# A helical minibinder against stage II sporulation protein AA

The surface covered by this binder lies mostly on two helical stretches of stage II sporulation protein AA, the anti-sigma F factor antagonist from Clostridiaceae. Its middle is a patch of isoleucine, leucine and valine side chains, and its rim carries small polar residues and charged groups. All structures and binding effects described here were computed, and none was measured.

Target sequence: MNYIIQEKQLTFYLAQNPTATNVNTFLQYMYQVLDSKELINEVIIDFDEVQYVDSTGITFLIGLYRHLARGDRKMRITNAKKEIMDLFEIVNLTELFQVNK

Starting binder, 84 residues: HHHSEEELERIFIELAIEFQKAVFEFLEEDEGGDDPGFKALLRDLLPKFEELLEALEEQDDPSARKMVRVIRMAIEILRDLLQQ

In silico complex, binder last:
């Protein structure tokens, strides 16, 4: 997983599908990166390489959103494929995660 | 001939709204759901989704496949939140 910082915005590029096998590793890495970046006020999760998300992946995103919101940081998702957009719409999370905005 | 497709869609929409409320309550909690009221909400909601899933699977209607997939996902998310 790579990241880029532009002004106060940090983008994480997911290189793997967020599933039960890897979301804990994602969280630990993201928290370590963000702990040293106090000026960041918006986090973008790029889904361009993501083909699949399971329920644990969705729960991971919900937990990440809550963690960021406690620190007054915004979260949004970009480049999600249609199938993944459909999942977010159905569970009514598209607006919460600002998907493809 | 247990439920009309329109009736099941209405129940689905109502449960989707309740699911969104449960996620919102989770987002407002300090420490991931040790609040007895929040866990009680999730425990009440989970069997309603399970019942809807059974009704949709009984119909074996191809047009309901998207709803079935969503309901299965919602059930797993609710179980994950209850484990927090």
């Amino acid at each position: 997983m790579n990241y880029i910082i532009q002004e106060k915005q940090l983008t994480f590029y997911l290189a793997q599908n967020p599933t039960a096998t890897n979301v804990n590793t994602f969280l630990q890495y993201m928290y370590q990166v963000l702990d040293s970046k106090e000026l960041i006020n918006e986090v973008i999760i790029d889904f361009d390489e993501v083909q699949y998300v399971d329920s644990t992946g969705i729960t991971f995103l919900i937990g990440l959103y809550r963690h960021l919101a406690r620190g007054d940081r915004k979260m949004r998702i970009t480049n999600a494929k249609k199938e993944i957009m459909d999942l977010f719409e159905i569970v009514n999370l598209t607006e919460l995660f600002q998907v493809n905005k | 001939h247990h439920h009309s497709e329109e009736e099941l869609e209405r129940i689905f929409i109502e449960l989707a709204i309740e699911f969104q409320k449960a996620v919102f309550e989770f987002l407002e909690e300090d420490e991931g759901g040790d609040d007895p009221g929040f866990k009680a909400l999730l425990r009440d909601l989970l069997p309603k989704f399970e019942e809807l899933l059974e009704a949709l699977e009984e119909q074996d209607d191809p047009s309901a496949r998207k709803m079935v997939r969503v309901i299965r996902m919602a059930i797993e998310i609710l179980r994950d939140l209850l484990q927090q």

The starting design met the target with helices 1 and 3. On helix 1, Val23, Phe26 and Leu27 lay against a surface formed by the target's Ile62, Tyr65, Arg66 and Leu96, while Gln20 hydrogen-bonded to the target's Asn92. In the following loop, Glu29 made a backbone hydrogen bond with the target's Arg70. On helix 3, Met73, Glu76 and Ile77 gathered around the target's Ser55, Val70 rested on the target's Ile90, and Lys66 formed a salt bridge with the target's Asp86.

A script chose the substitutions. Each trial was built on and compared with the template, meaning the best design up to that point.

Trial 1. F12M and L27I together gave a higher predicted affinity. On helix 1, Phe12 had only grazed the target's Ile90, and Met12 had no lasting contact. Ile27 sat against the same target residues as Leu27 had: Tyr65, Arg66 and Leu96. Elsewhere, the binder's Val23 gained contact with the target's Leu93, and its Lys66 eased away from the target's Ile90. Isoleucine is as hydrophobic as leucine but branches closer to the backbone, which may have let helix 1 settle differently. Neither substitution was tested alone, and both entered the template.

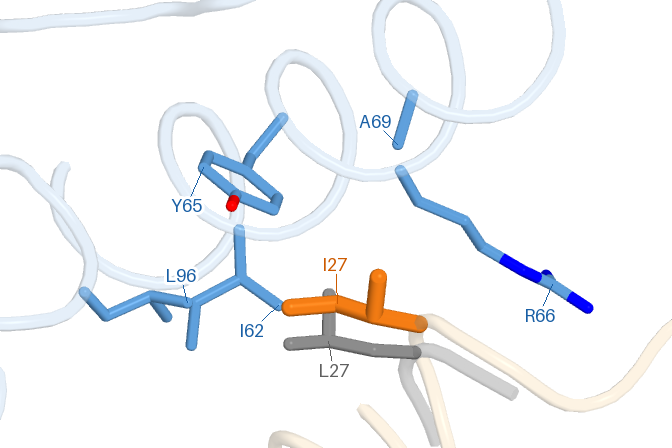
L27I beside the target's Ile62, Tyr65, Arg66 and Leu96, with the old side chain in gray, the new one in orange and target residues in blue. In every panel, a dashed line is a polar contact in that particular model; the discussion ignores those that don't recur across predictions.

Trial 2. With D30R, predicted affinity was higher. This position is in the loop after helix 1, and both aspartate and arginine only brushed the target's Arg70. The binder's Glu29 lost a backbone hydrogen bond with the target's Arg66. These contacts do not explain the gain, although a positive charge in a very acidic loop might have eased repulsion within the binder. Arg30 was carried forward.

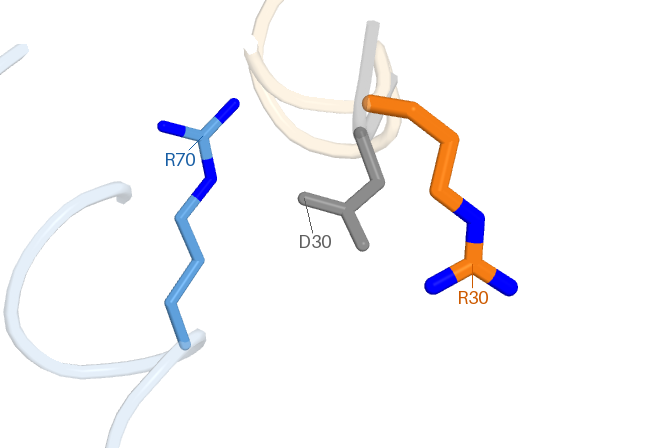
D30R and the target's Arg70.

Trial 3. The pair F19W and R69A made predicted affinity far lower. In the template, Phe19 on helix 1 lay against the target's Val91 and Leu93, whereas Arg69 on helix 3 had no regular partner on the target. The variant could not be placed with confidence, so its contacts were unknown. The larger tryptophan ring was the likelier cause, but this trial could not separate the two changes. Both were dropped.

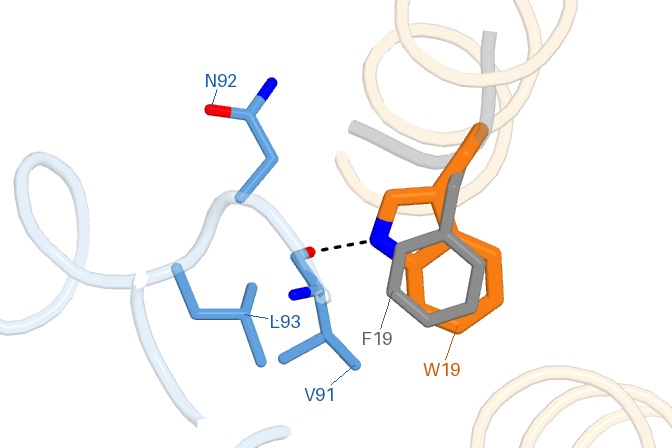
F19W with the target's Val91, Asn92 and Leu93.

Trial 4. E76Q with I77F led to a much lower predicted affinity. On helix 3, Glu76 had hydrogen-bonded to the target's Ser55, and Ile77 had fitted against the target's Ser55 and Ile58. No reliable complex emerged for the variant. Glutamine removes the charge from a hydrogen-bond acceptor, and phenylalanine puts a broad ring where a compact side chain had been. Either could have disturbed this closely fitted spot, and the template was kept.

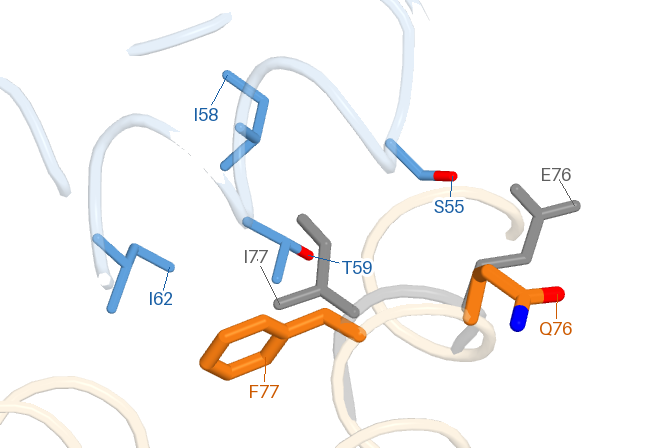
I77F and E76Q near the target's Ser55, Ile58, Thr59 and Ile62, with the variant laid onto the earlier design's pose.

Trial 5. Predicted affinity was lower after D44R. Position 44 lies on helix 2, and neither side chain made steady contact with the target, so the interface offered no explanation. The charge reversal may have acted within the binder itself. Asp44 stayed.

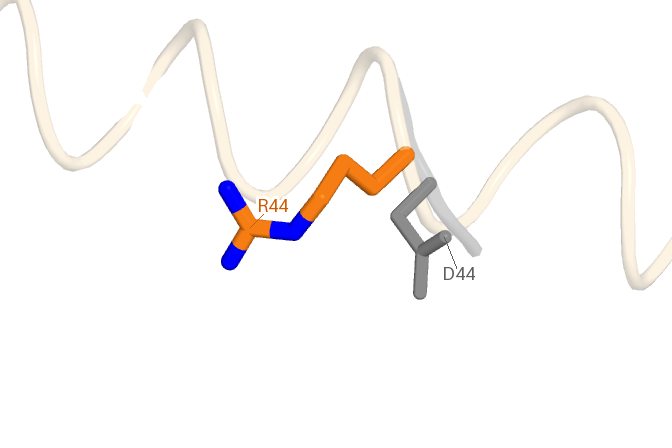
D44R, with no target residue close enough to be drawn.

Trial 6. I77P and D80F brought a far lower predicted affinity. The variant gave up Ile77, which had rested on the target's Ser55 and Ile58, and Asp80, which had hydrogen-bonded to the target's Thr59. Its position on the target was left uncertain. Proline lacks the backbone NH that a helix needs, and phenylalanine cannot replace a hydrogen bond to a threonine hydroxyl. Both were plausible liabilities for helix 3, and neither was retained.

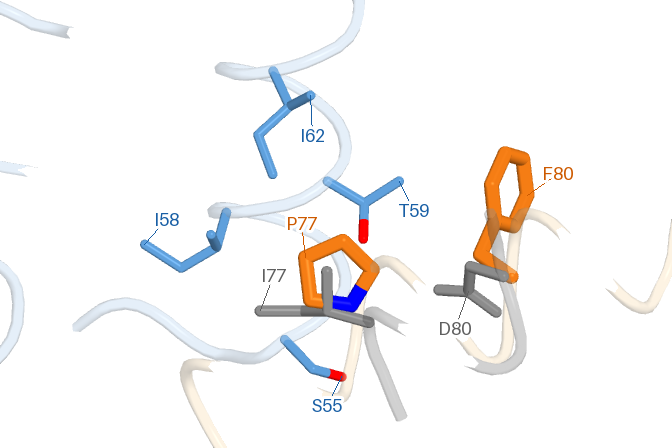
I77P and D80F by the target's Ser55, Ile58, Thr59 and Ile62, with the variant superimposed on the earlier design's pose.

Trial 7. Combining V23A and E31F left predicted affinity much lower. Val23 on helix 1 had spanned the target's Ile62 and Leu93, while Glu31 in the loop had only skimmed the target's Arg70. No dependable arrangement was found for the variant. Alanine probably left a gap in the hydrophobic middle of the interface, though an exposed phenylalanine in the loop could also have contributed. The template did not change.

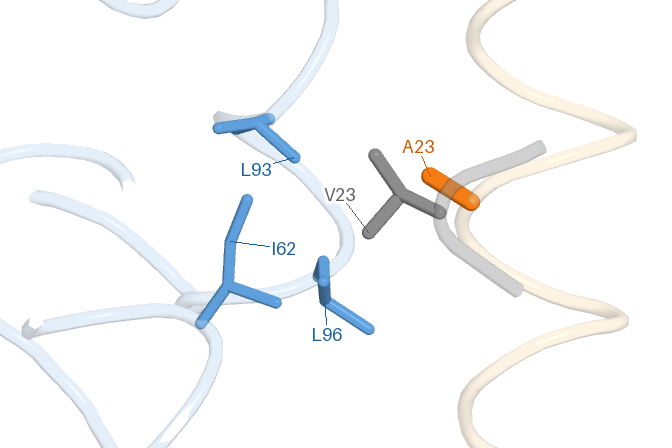
V23A among the target's Ile62, Leu93 and Leu96.

Trial 8. F19W on its own gave a far lower predicted affinity. The template's contact between Phe19 and the target's Val91 and Leu93 gave way to a complex that could not be modelled with confidence, as in trial 3. This substitution was thus enough to produce such a loss without R69A. Tryptophan is also aromatic and largely hydrophobic, so its extra bulk or its ring NH probably suited the site poorly. Phe19 remained.

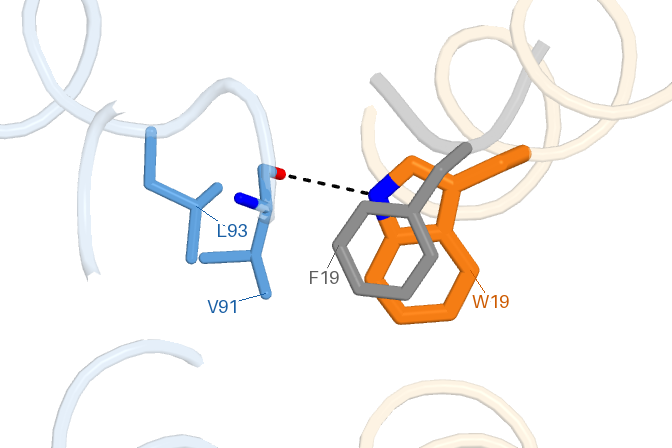
F19W next to the target's Val91 and Leu93.

Trial 9. For F26W with K66E, predicted affinity was far lower. Phe26 on helix 1 had leaned on the target's Ile62 and Arg66 and made a backbone hydrogen bond with that arginine. The binder's Lys66, on helix 3, by then only lightly touched the target's Asp86 and Ile90. The variant had no trustworthy placement. A larger ring might have crowded helix 1, or the glutamate might have been repelled by the target's Asp86. The pair was discarded.

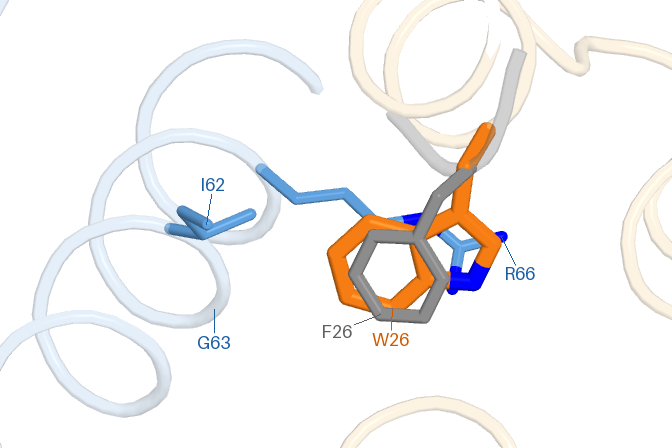
F26W with the target's Ile62, Gly63 and Arg66.

Trial 10. F19Y resulted in a much lower predicted affinity. Where Phe19 had nestled against the target's Val91 and Leu93, Tyr19 hydrogen-bonded to the backbone of Val91. The binder's Met73 and Ile77 also reached that valine, but helix 1 lost ground: Gln20 gave up its bond to the target's Asn92 backbone, and Val23 and Phe24 left the target's Leu93 and Leu96, respectively. Accommodating the hydroxyl appeared to displace the helix, at a cost the new contacts did not repay. The template kept phenylalanine.

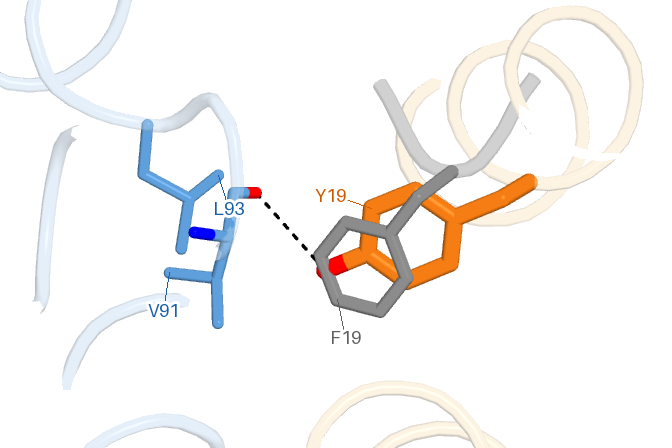
F19Y alongside the target's Val91 and Leu93.

Trial 11. Q20S and V70M yielded a lower predicted affinity. On helix 1, Gln20 had hydrogen-bonded to both the side chain and the backbone of the target's Asn92, and the shorter Ser20 lost the backbone bond. On helix 3, Val70 had touched the target's Leu87 and Ile90, but Met70 reached only Ile90. The bond between the binder's Glu76 and the target's Ser55 also disappeared. With contacts lost at both positions, the decline could not be assigned to one, and neither substitution was kept.

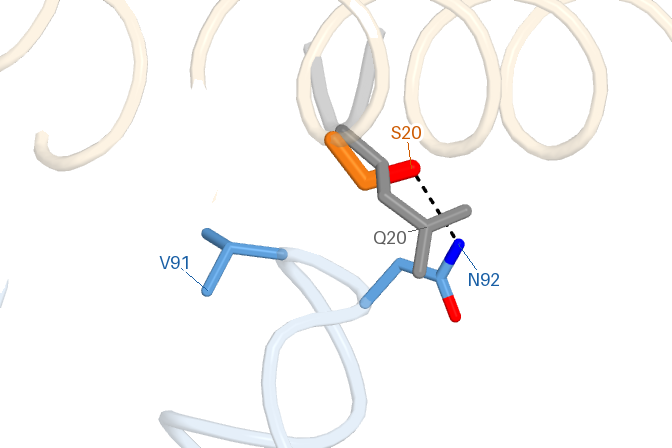
Q20S near the target's Val91 and Asn92.

Trial 12. A far lower predicted affinity followed F26Q and M73Y. Phe26 had covered the target's Ile62 and Arg66, and Met73 on helix 3 had lain among the target's Asp54, Ser55 and Leu87. The modelling did not settle on a credible complex. Glutamine offers less nonpolar surface than phenylalanine, and a rigid tyrosine ring may not fit a space that methionine can bend into. Their separate effects were unknown, and the template stood.

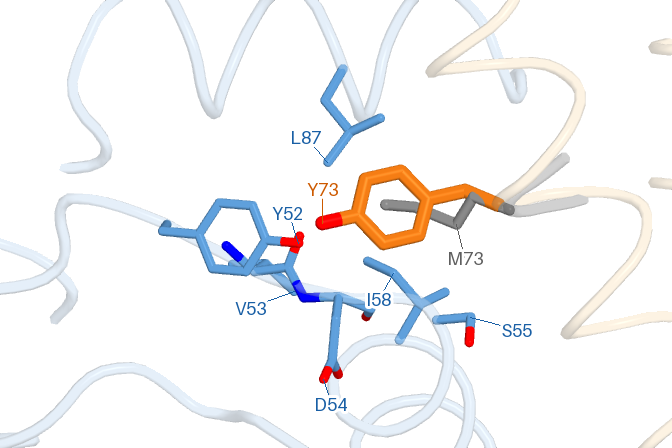
M73Y with the target's Asp54, Ser55, Ile58 and Leu87, the variant being laid onto the earlier design's pose.

Trial 13. K66D made predicted affinity lower. The binder's Lys66 had been in faint contact with the target's Asp86 and Ile90, and Asp66 had no steady contact at all. Little packing was lost, so the cause may have been a negative charge near the target's Asp86, or aspartate's weak tendency to form helices. The charge explanation would also fit K66E in trial 9. Lysine was retained.

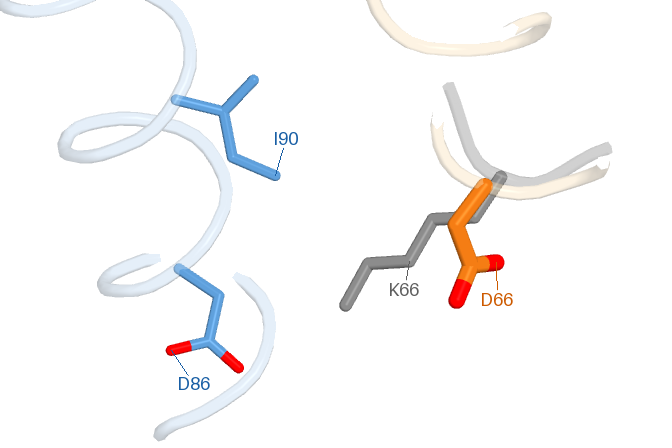
K66D and the target's Asp86 and Ile90.

Trial 14. D80Q gave a higher predicted affinity. Near the end of helix 3, Asp80 had hydrogen-bonded to the target's Thr59. Gln80 bonded instead to the target's Ser55 and Thr56 and rested against Thr56 and Thr59, while the binder's Leu81 came into contact with the target's Ile62. Glutamine is longer than aspartate and can both donate and accept hydrogen bonds, which probably suited this cluster of hydroxyl-bearing residues. The variant became the template.

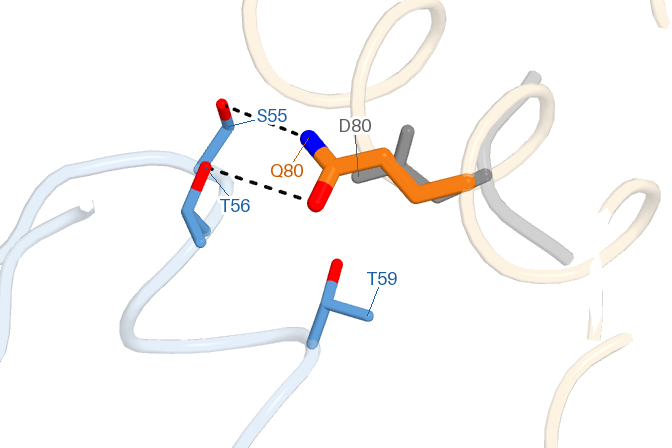
D80Q with the target's Ser55, Thr56 and Thr59.

Trial 15. With F26W and A74I, predicted affinity was lower. Trp26 kept the contacts of Phe26 and added the target's Gly63. On helix 3, Ala74 had made no steady contact, and Ile74 just reached the target's Val91. The binder's Ile27 gained the target's Ile62, but Glu29 traded its salt bridge with the target's Arg66 for a backbone hydrogen bond. That exchange, or crowding from the larger side chains, may have outweighed the added contacts. Tryptophan could evidently be placed here, so it did not always unsettle the complex as the pair in trial 9 had. Neither change was adopted.

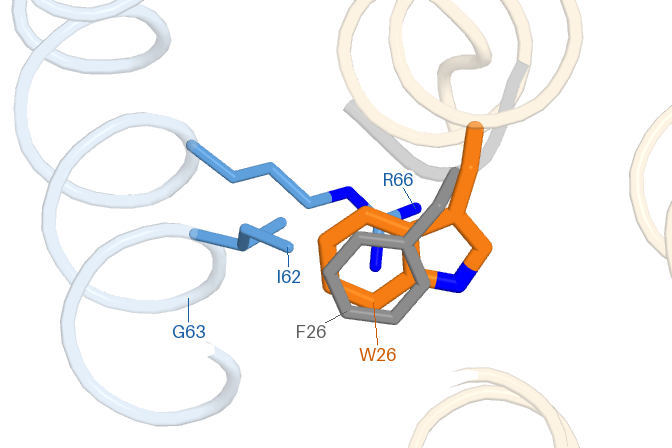
F26W beside the target's Ile62, Gly63 and Arg66.

Trial 16. Predicted affinity was far lower with F19Q. The binder took up a different orientation, in which Gln19 touched the target's Ala20 and hydrogen-bonded to its Asn24, instead of meeting Val91 and Leu93. A polar amide is a poor partner for those aliphatic side chains, which suggested that the phenyl ring had helped to fix where the binder sat. The substitution was dropped.

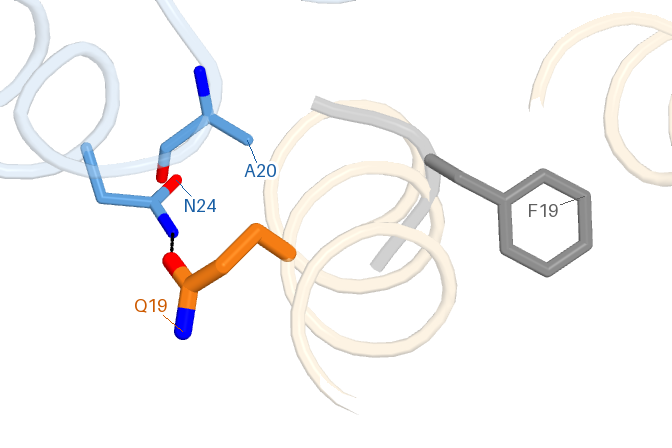
F19Q with the target's Ala20 and Asn24, the old binder being laid onto the new pose.

Trial 17. E76Q together with I77L produced a much lower predicted affinity. In the template, Glu76 bonded to the target's Ser55 and Ile77 fitted against the target's Ser55 and Ile58, but the variant's placement was unreliable. Leucine is a milder change than the phenylalanine of trial 4, yet the outcome was similar. Either the shared E76Q was costly or position 77 depended on the shape of isoleucine, and no variant distinguished these possibilities. Both template residues stayed.

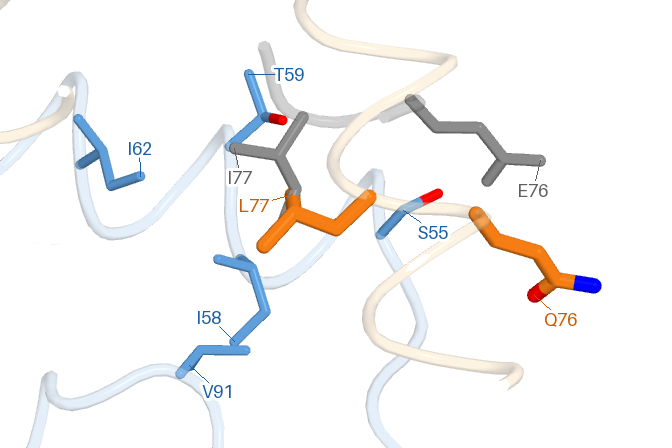
I77L and E76Q near the target's Ser55, Ile58, Thr59, Ile62 and Val91.

Trial 18. F19Y paired with K66R left predicted affinity far lower. Tyr19 only grazed the target's Val91 and Leu93, against which Phe19 had fitted closely, and the binder's Arg66 lost the slight contact that Lys66 had with the target's Ile90. As in trial 10, the binder's Gln20 lost its bond to the target's Asn92 backbone, and Val23 and Phe24 parted from the target's Leu93 and Leu96. The repeated pattern pointed to tyrosine and left the effect of K66R unclear. The template was unchanged.

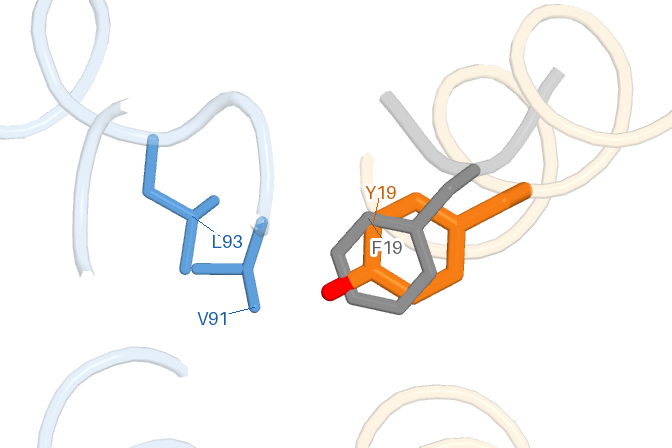
F19Y with the target's Val91 and Leu93.

Trial 19. E31D and Q80S gave a lower predicted affinity. Glu31 in the loop had lain against the target's Arg70, a contact that Asp31 did not hold. Ser80 only brushed the target's Thr59 and lacked the bonds Gln80 had made to the target's Ser55 and Thr56. The binder's Leu81 also left the target's Ile62, although Glu29 gained a backbone hydrogen bond with the target's Arg66. Both replacements shortened a side chain, so lost reach was a plausible cause at either position. Neither was carried forward.

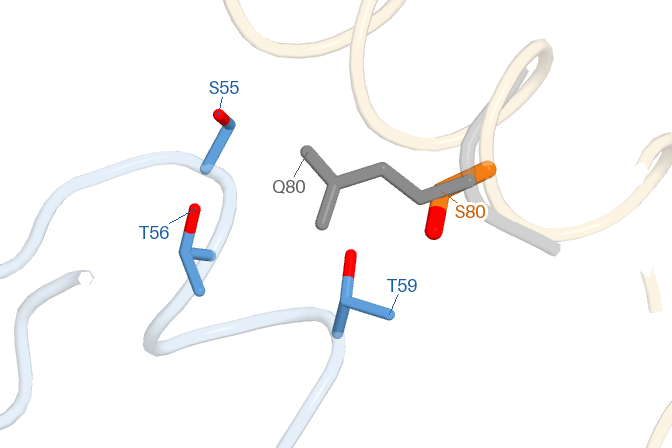
Q80S by the target's Ser55, Thr56 and Thr59.

The best design overall came from trial 14 and carried F12M, L27I, D30R and D80Q. Its predicted affinity was far higher than that of the starting design, and its interface was modelled with confidence.

Final binder: HHHSEEELERIMIELAIEFQKAVFEFIEEREGGDDPGFKALLRDLLPKFEELLEALEEQDDPSARKMVRVIRMAIEILRQLLQQ

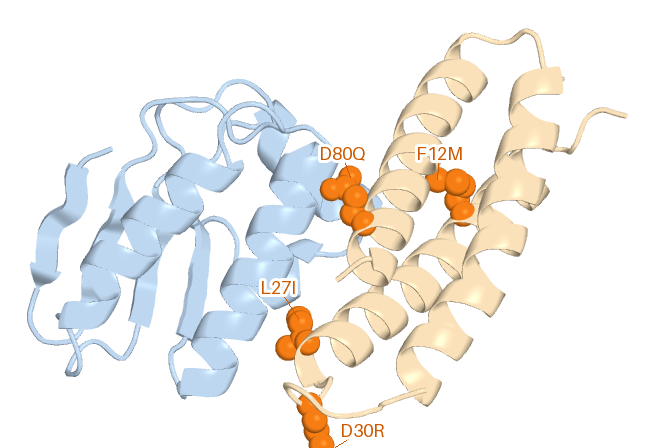
The whole final complex, with the target in pale blue, the binder in pale orange and the side chains that differ from the start as orange spheres.

For this target, the predictions favored close-fitting nonpolar side chains across the middle of the site. The clearest requirement was phenylalanine at binder position 19, against the target's Val91 and Leu93, since tryptophan, tyrosine and glutamine each made predicted affinity far lower. The binder's Val23, Phe24, Phe26 and Ile27 extended this layer over the target's Ile62, Tyr65, Arg66, Leu93 and Leu96. From helix 3, Val70, Met73, Ile77 and Leu81 covered the target's Ile58, Ile62, Leu87 and Ile90. Evidence for these other positions came from paired substitutions or from contacts alone, so it was less firm.

At the rim, the predictions favored polar side chains long enough to reach their partners. Gln80, facing the target's Ser55, Thr56 and Thr59, had the most direct support. The best design also set Gln20 against the target's Asn92, Glu76 against its Ser55, and Glu29 and Glu31 near its Arg66 and Arg70. Arginine was preferred to aspartate at binder position 30, and the reverse held at position 44, for reasons the contacts did not reveal. The changes to avoid, on these predictions, were extra bulk or polarity at position 19, an acidic residue at binder position 66 near the target's Asp86 and, more tentatively, shortening the rim side chains or altering the Glu76 and Ile77 pair.